A phenylalanine next to the C-terminus marked the binding site on the target, a PemK/MazF family type II toxin from Clostridium perfringens. The binder was a nanobody, numbered here sequentially along its chain. All structures and binding outcomes came from computational prediction and were not measured.

Target sequence: MARKIDTRFKRGDVLLIDLGQEVKGSEQKGKRPCVVISNNRGNGFSPVLTVLSITSQQKAAIPTHVEIEKSLENGLTYDKSLVLAEQVRTISKERVIRKFGTLSEDDMQKVDKAIMKSLFN

Starting nanobody: DVQLVESGGGLVHPGGSLRLSCAASGRTSSIFFMGWFRQAPGKDREFVAAISWDDGSTYYADSVQGRFTISRDNDKNSVYLQMNSLKPEDTAVYYCAAISAAKRLSPPALLGYWGRGTQVTVSS

Folding the sequences together gives this model.
Amino acid sequence: MARKIDTRFKRGDVLLIDLGQEVKGSEQKGKRPCVVISNNRGNGFSPVLTVLSITSQQKAAIPTHVEIEKSLENGLTYDKSLVLAEQVRTISKERVIRKFGTLSEDDMQKVDKAIMKSLFN
Amino acid sequence: DVQLVESGGGLVHPGGSLRLSCAASGRTSSIFFMGWFRQAPGKDREFVAAISWDDGSTYYADSVQGRFTISRDNDKNSVYLQMNSLKPEDTAVYYCAAISAAKRLSPPALLGYWGRGTQVTVSS
Repeated sequence: MARKIDTRFKRGDVLLIDLGQEVKGSEQKGKRPCVVISNNRGNGFSPVLTVLSITSQQKAAIPTHVEIEKSLENGLTYDKSLVLAEQVRTISKERVIRKFGTLSEDDMQKVDKAIMKSLFN
Repeated sequence: DVQLVESGGGLVHPGGSLRLSCAASGRTSSIFFMGWFRQAPGKDREFVAAISWDDGSTYYADSVQGRFTISRDNDKNSVYLQMNSLKPEDTAVYYCAAISAAKRLSPPALLGYWGRGTQVTVSS
């Protein structure tokens, strides 16, 4: 059986995702912007995505929080948002509501560095 | 599980070159990054270089920028660190590292893996 490549999602895409109201603990819930960090081979063939949460809330400046300014390219609406590299989720593609845009190469490099800091401190 | 095997360390004079290799095996399909860290005597482990498994983007510590080049061979699940213009300050144990997504939907969602390290010594 030939597998159909799903081209909707790429690494760096900013998506509105429904995390639901039944998420346990104090983690993010509800409808949230998230950035795709899973590799594009997985994004084409897997029913799931790996994402990081994005928030407009002020948070302490720590190495795993990446400040992103809004742009036409990324589709974010608040002047400044934070990508939370410590808040990794694996979610079903069925939870994606829509795509806002895509992070710039420069912003995505900052996110990649924050992911490394999150795991290696 | 991902296993990482380093090779290519050794002794070299200042100004010389070495090429480190790291081969990944096991569950490699979820790897985001592979790269190198180093630990000099009496110092904390520090980042050296990394390469994104998806698009090949490279990242370097300031202290090695322009002298070290990271590259990959996706067919062999391997990364290489070409180290040129070596200085005594580059002396360290160099560790291969990989970051992958966990296959399960429970924490932790990302997993870090380390190799055993290879000694690089730059001595006049």

That phenylalanine, target F120, initially lay against binder F37, A97, I99 and W114. Nearby, binder F47 and A50 covered target M116, while binder Y59 hydrogen-bonded to target D112. The starting nanobody served as the initial working design.

After S29->W + F33->G, both in CDR1, the predicted affinity was lower. S29 had made a backbone hydrogen bond to target R41, and F33 had rested on target D112. The variant could not be placed reliably, so the effects of added bulk and a deleted ring remained unresolved.

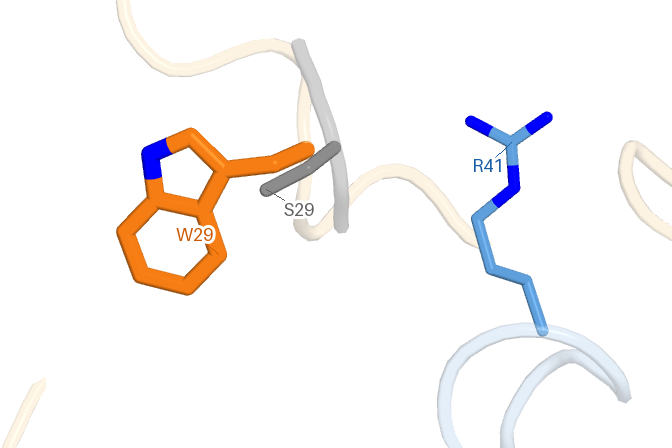
S29->W near target R41, with the old side chain gray, the new one orange and target residues blue. Each close-up shows one of several predicted models, with close polar atoms joined by dashes; the text goes by what most predictions agree on, which may be fewer bonds.

With S29->D + S57->T + P108->R in place, modelled binding was stronger, and this became the working design. The backbone hydrogen bond from CDR1 position 29 moved from target R41 to N39. In CDR2, T57 met target Q109, perhaps through its added methyl group, whereas CDR3 position 108 made no lasting contact before or after. Binder F32 also shifted toward target I115. No single replacement could be credited.

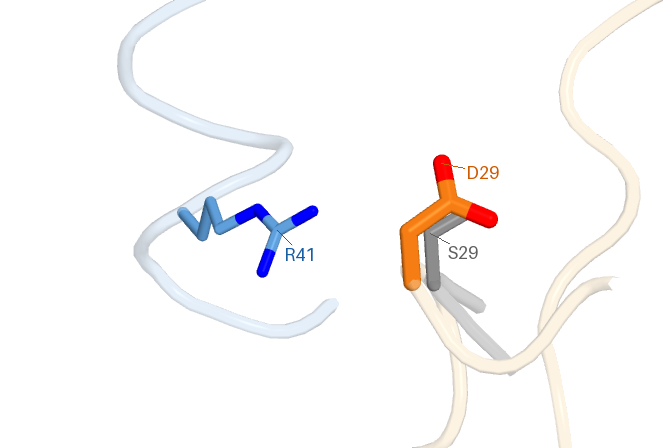
S29->D beside target R41.

In this binder, F33->L + S52->R greatly boosted predicted binding, and both were carried forward. Serine at CDR2 position 52 had not engaged the target, but arginine formed salt bridges with target E105 and D112, despite the nearby positive charge of target R11. L33 stayed against target D112 and gave up M116. The new charge pairing was a plausible source of the gain, although the replacements arrived together.

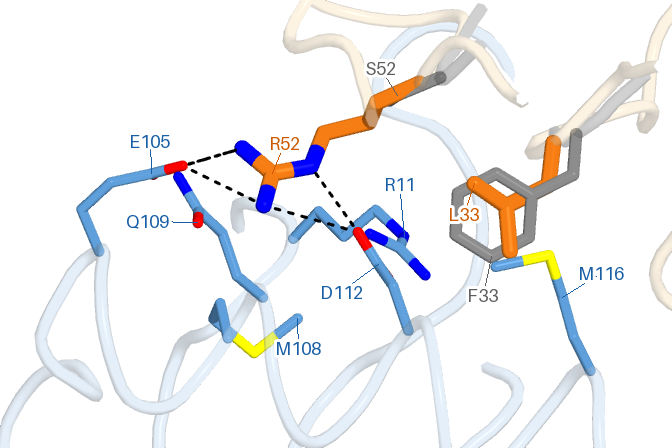
S52->R + F33->L with target R11, E105, D112 and M116.

In the model, R52->K appeared to leave the binder much worse at binding. Lysine remained close to target R11 but lost the salt bridges to target E105 and D112. Positive charge alone was therefore insufficient, and arginine's longer reach and broad guanidinium group probably allowed it to span the acids.

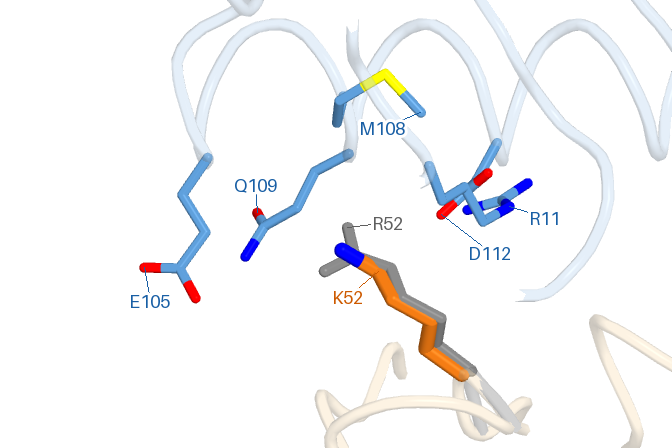
R52->K with target R11, E105 and D112.

After R52->I + Y59->F + I99->L, the computed affinity was far lower. I52 touched target D112 but could not pair with its charge, and F59 kept its CDR2 packing while lacking the hydroxyl that had bonded to the same aspartate. In CDR3, I99 had contacted target I115, M116, L119 and F120, whereas leucine reached only L119. Polar and hydrophobic losses may both have contributed.

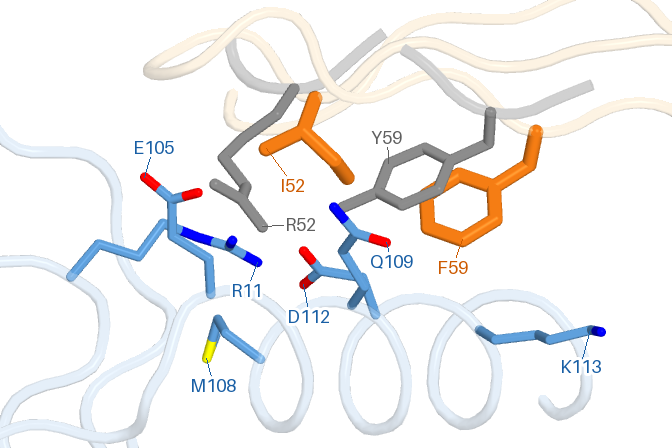
Y59->F + R52->I with target E105, Q109, D112 and K113.

With R52->Y + L105->N in place, predicted binding was much weaker than for the working design. No dependable complex emerged. Tyrosine removed the charge that had paired with target E105 and D112, and asparagine put a polar group where CDR3 leucine had lain on target V48, T90 and I91.

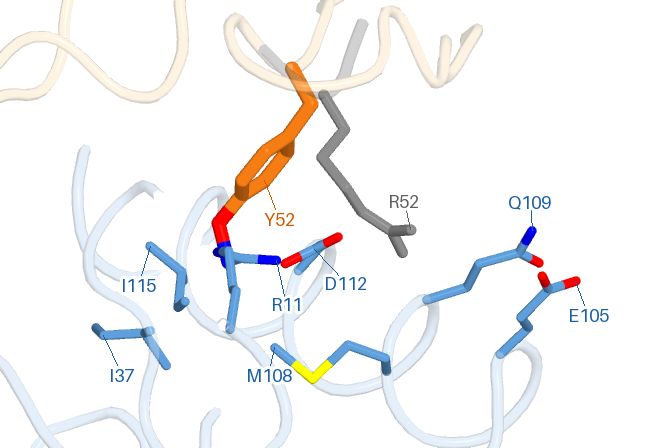
R52->Y near target R11, E105 and D112.

The CDR3 replacements A101->L + A109->M sharply reduced modelled binding. A101 had sat against target S38 and T50, and A109 against target V88 and R89. The variant's orientation was uncertain, but larger side chains may have lacked room at one or both positions.

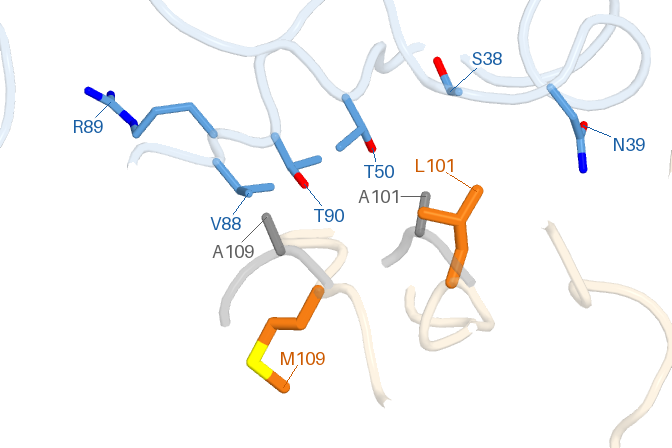
A101->L + A109->M with target S38, T50, V88 and R89.

L33->R appeared to make the binder far poorer at binding in the model. Although L33 had contacted the acidic target D112, arginine yielded no reliable arrangement. Another positive charge near binder R52 and target R11 may have been unfavorable, as may its length.

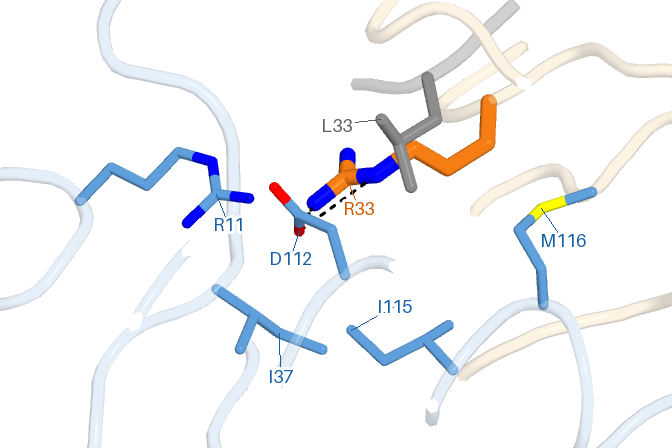
L33->R near target R11, D112 and I115.

After A109->W, the expected affinity was lower. Alanine had fitted against target V88 and R89, whereas tryptophan only grazed V88. Binder A97 and I99 also lost target F120, suggesting that the large ring displaced CDR3, at a cost that new contacts elsewhere did not repay.

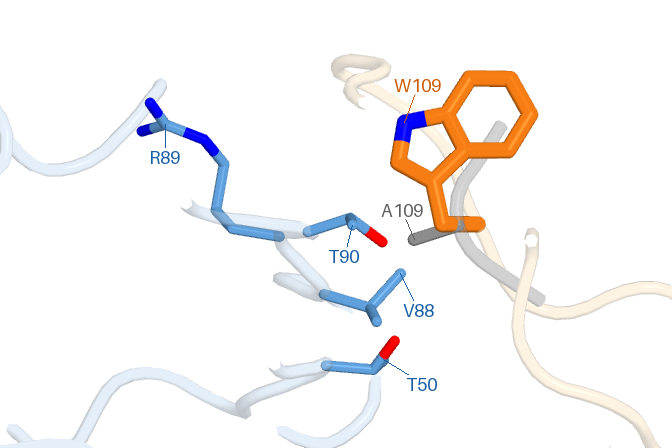
A109->W beside target V88 and R89.

With R52->T + L110->F + Y113->W in place, computed binding was far weaker. Threonine scarcely reached target D112, and the salt bridges disappeared. In CDR3, F110 kept leucine's contacts with target I37, V88 and L119 and added target T50, L52 and I115, while position 113 remained marginal to target F120. The broader packing apparently could not offset the loss of arginine, although phenylalanine's own effect was not isolated.

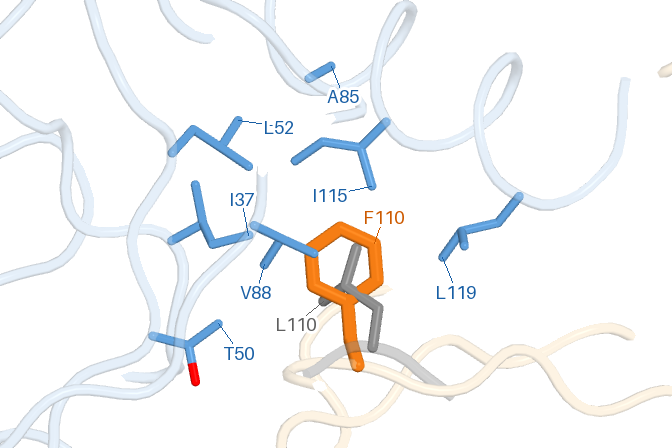
L110->F among target I37, T50, L52, V88, I115 and L119.

In this binder, L33->Y + R52->K strongly reduced predicted binding. Both original residues had engaged target D112, and the variant had no well-defined placement. Lysine alone had already caused a large predicted loss, so little could be concluded about tyrosine.

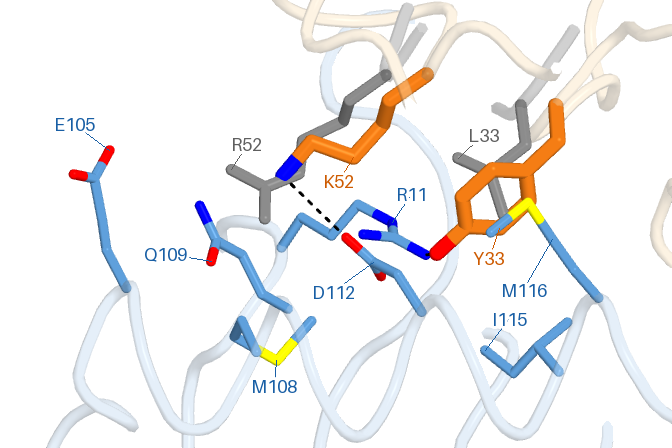
R52->K + L33->Y near target R11, E105 and D112.

In the model, F32->I appeared to leave the binder better at binding, and it joined the working design. The CDR1 phenylalanine had touched target R11, N39 and I115, and isoleucine kept N39 and I115 while exchanging R11 for S38. Binder L33 gained target I115, and binder A102 formed a backbone hydrogen bond to target T50. The smaller side chain may have let CDR1 and CDR3 settle closer.

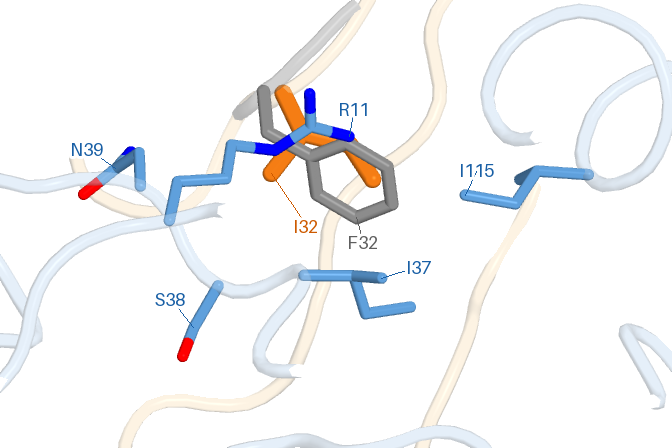
F32->I with target R11, S38, N39 and I115.

After L105->Y + L110->W, the predicted affinity was lower. Y105 merely brushed target R89 and T90, abandoning leucine's fit against target V48, T90 and I91. W110 added target L52 and I115 and a hydrogen bond to target S118, but binder I32 lost target N39 and I115, and binder A97 lost target F120. The larger rings seemed to gain some contacts at the expense of established ones.

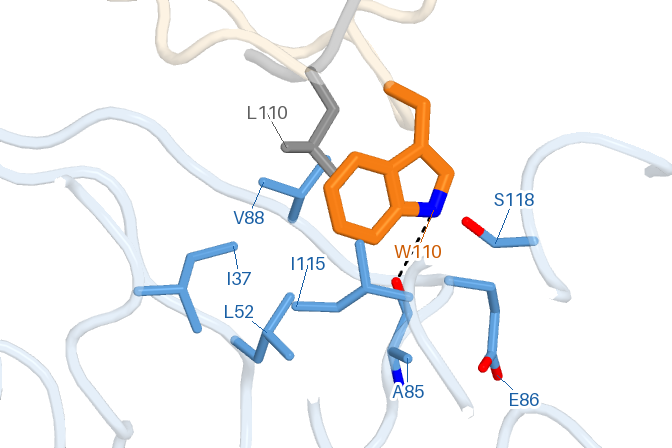
L110->W with target I37, L52, V88, I115 and S118.

With L33->S + I99->F + R104->F in place, modelled binding was much weaker than for the working design. L33 had contacted target D112 and I115, I99 had covered the hydrophobic target surface from I115 to F120, and R104 in CDR3 had been peripheral. No trustworthy complex resulted, leaving lost packing at position 33 or crowding at 99 as possible causes.

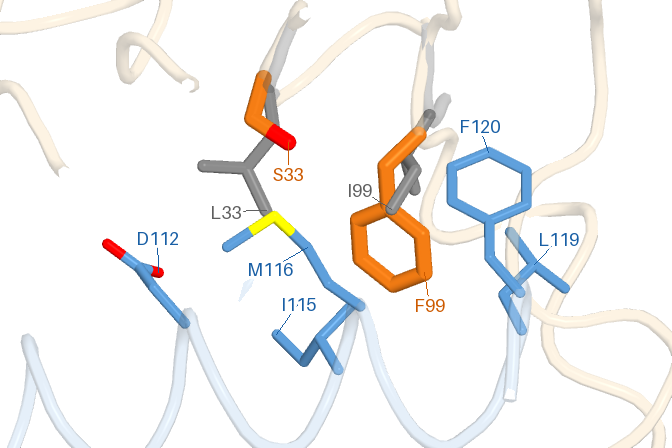
I99->F + L33->S, laid onto the earlier design's pose, near target D112, I115, M116 and F120.

A50->Y + A97->W did not appreciably alter predicted binding, and neither was retained. In CDR2, Y50 contacted target D112 and K113 instead of M116, while W97 in CDR3 kept target F120 and added M116. Binder Y59, however, lost its packing and hydrogen bond with target D112, so gains and losses may have cancelled.

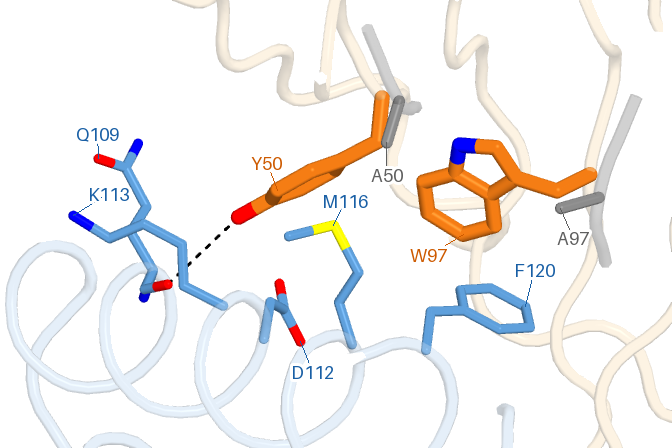
A50->Y + A97->W with target D112, K113, M116 and F120.

In the model, Y59->Q + R104->V + L110->T appeared to leave the binder worse at binding. Q59 hydrogen-bonded to the backbone of target Q109 and kept K113, but no longer engaged D112. Position 104 stayed peripheral, and T110 lost leucine's contacts with target I37 and V88. The smaller, more polar residues at 59 and 110 probably covered their sites less well.

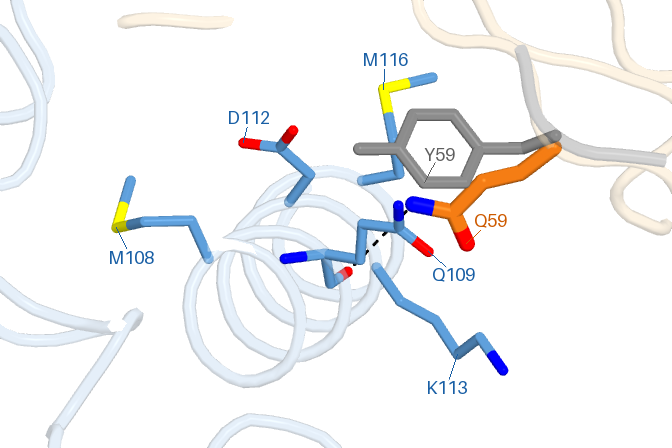
Y59->Q with target Q109, D112 and K113.

The best design overall carried S29->D + F32->I + F33->L + S52->R + S57->T + P108->R. Its interface was modelled with confidence, and it was predicted to bind far better than the starting nanobody.

Final nanobody: DVQLVESGGGLVHPGGSLRLSCAASGRTDSIILMGWFRQAPGKDREFVAAIRWDDGTTYYADSVQGRFTISRDNDKNSVYLQMNSLKPEDTAVYYCAAISAAKRLSPRALLGYWGRGTQVTVSS

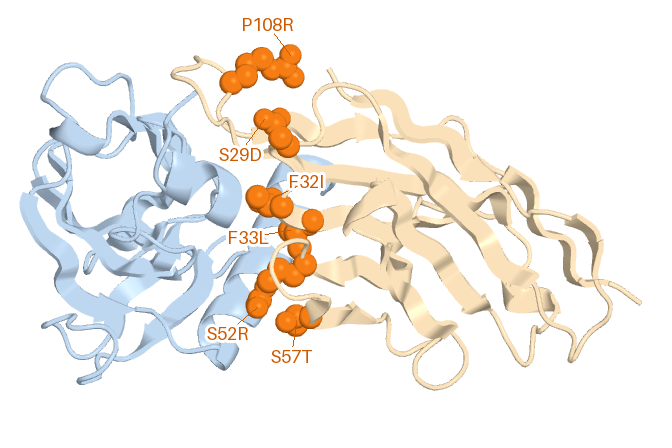
The whole final complex, with the target pale blue, the binder pale orange and side chains differing from the start as orange spheres.

The predictions favored a binder that combined charge pairing with closely fitted hydrophobic packing. The clearest preference was for arginine at binder position 52, bridging target E105 and D112, with Y59 hydrogen-bonding to D112 alongside. Every variant that replaced this arginine was predicted to bind far worse, even with lysine. Medium-sized aliphatic residues suited binder positions 32 and 33, near target I115. Binder I99 and the framework aromatics F37, F47 and W114 covered the target's hydrophobic helix face around M116 and F120, while binder L105 and L110 lay on its strands. The supporting comparisons at 99, 105 and 110 all involved several replacements at once.

The predictions argued against arginine at binder position 33, tryptophan at 109, and enlarging the alanines at 101 and 109 together. Added aromatic bulk brought no net predicted gain in any variant, even where it made new contacts.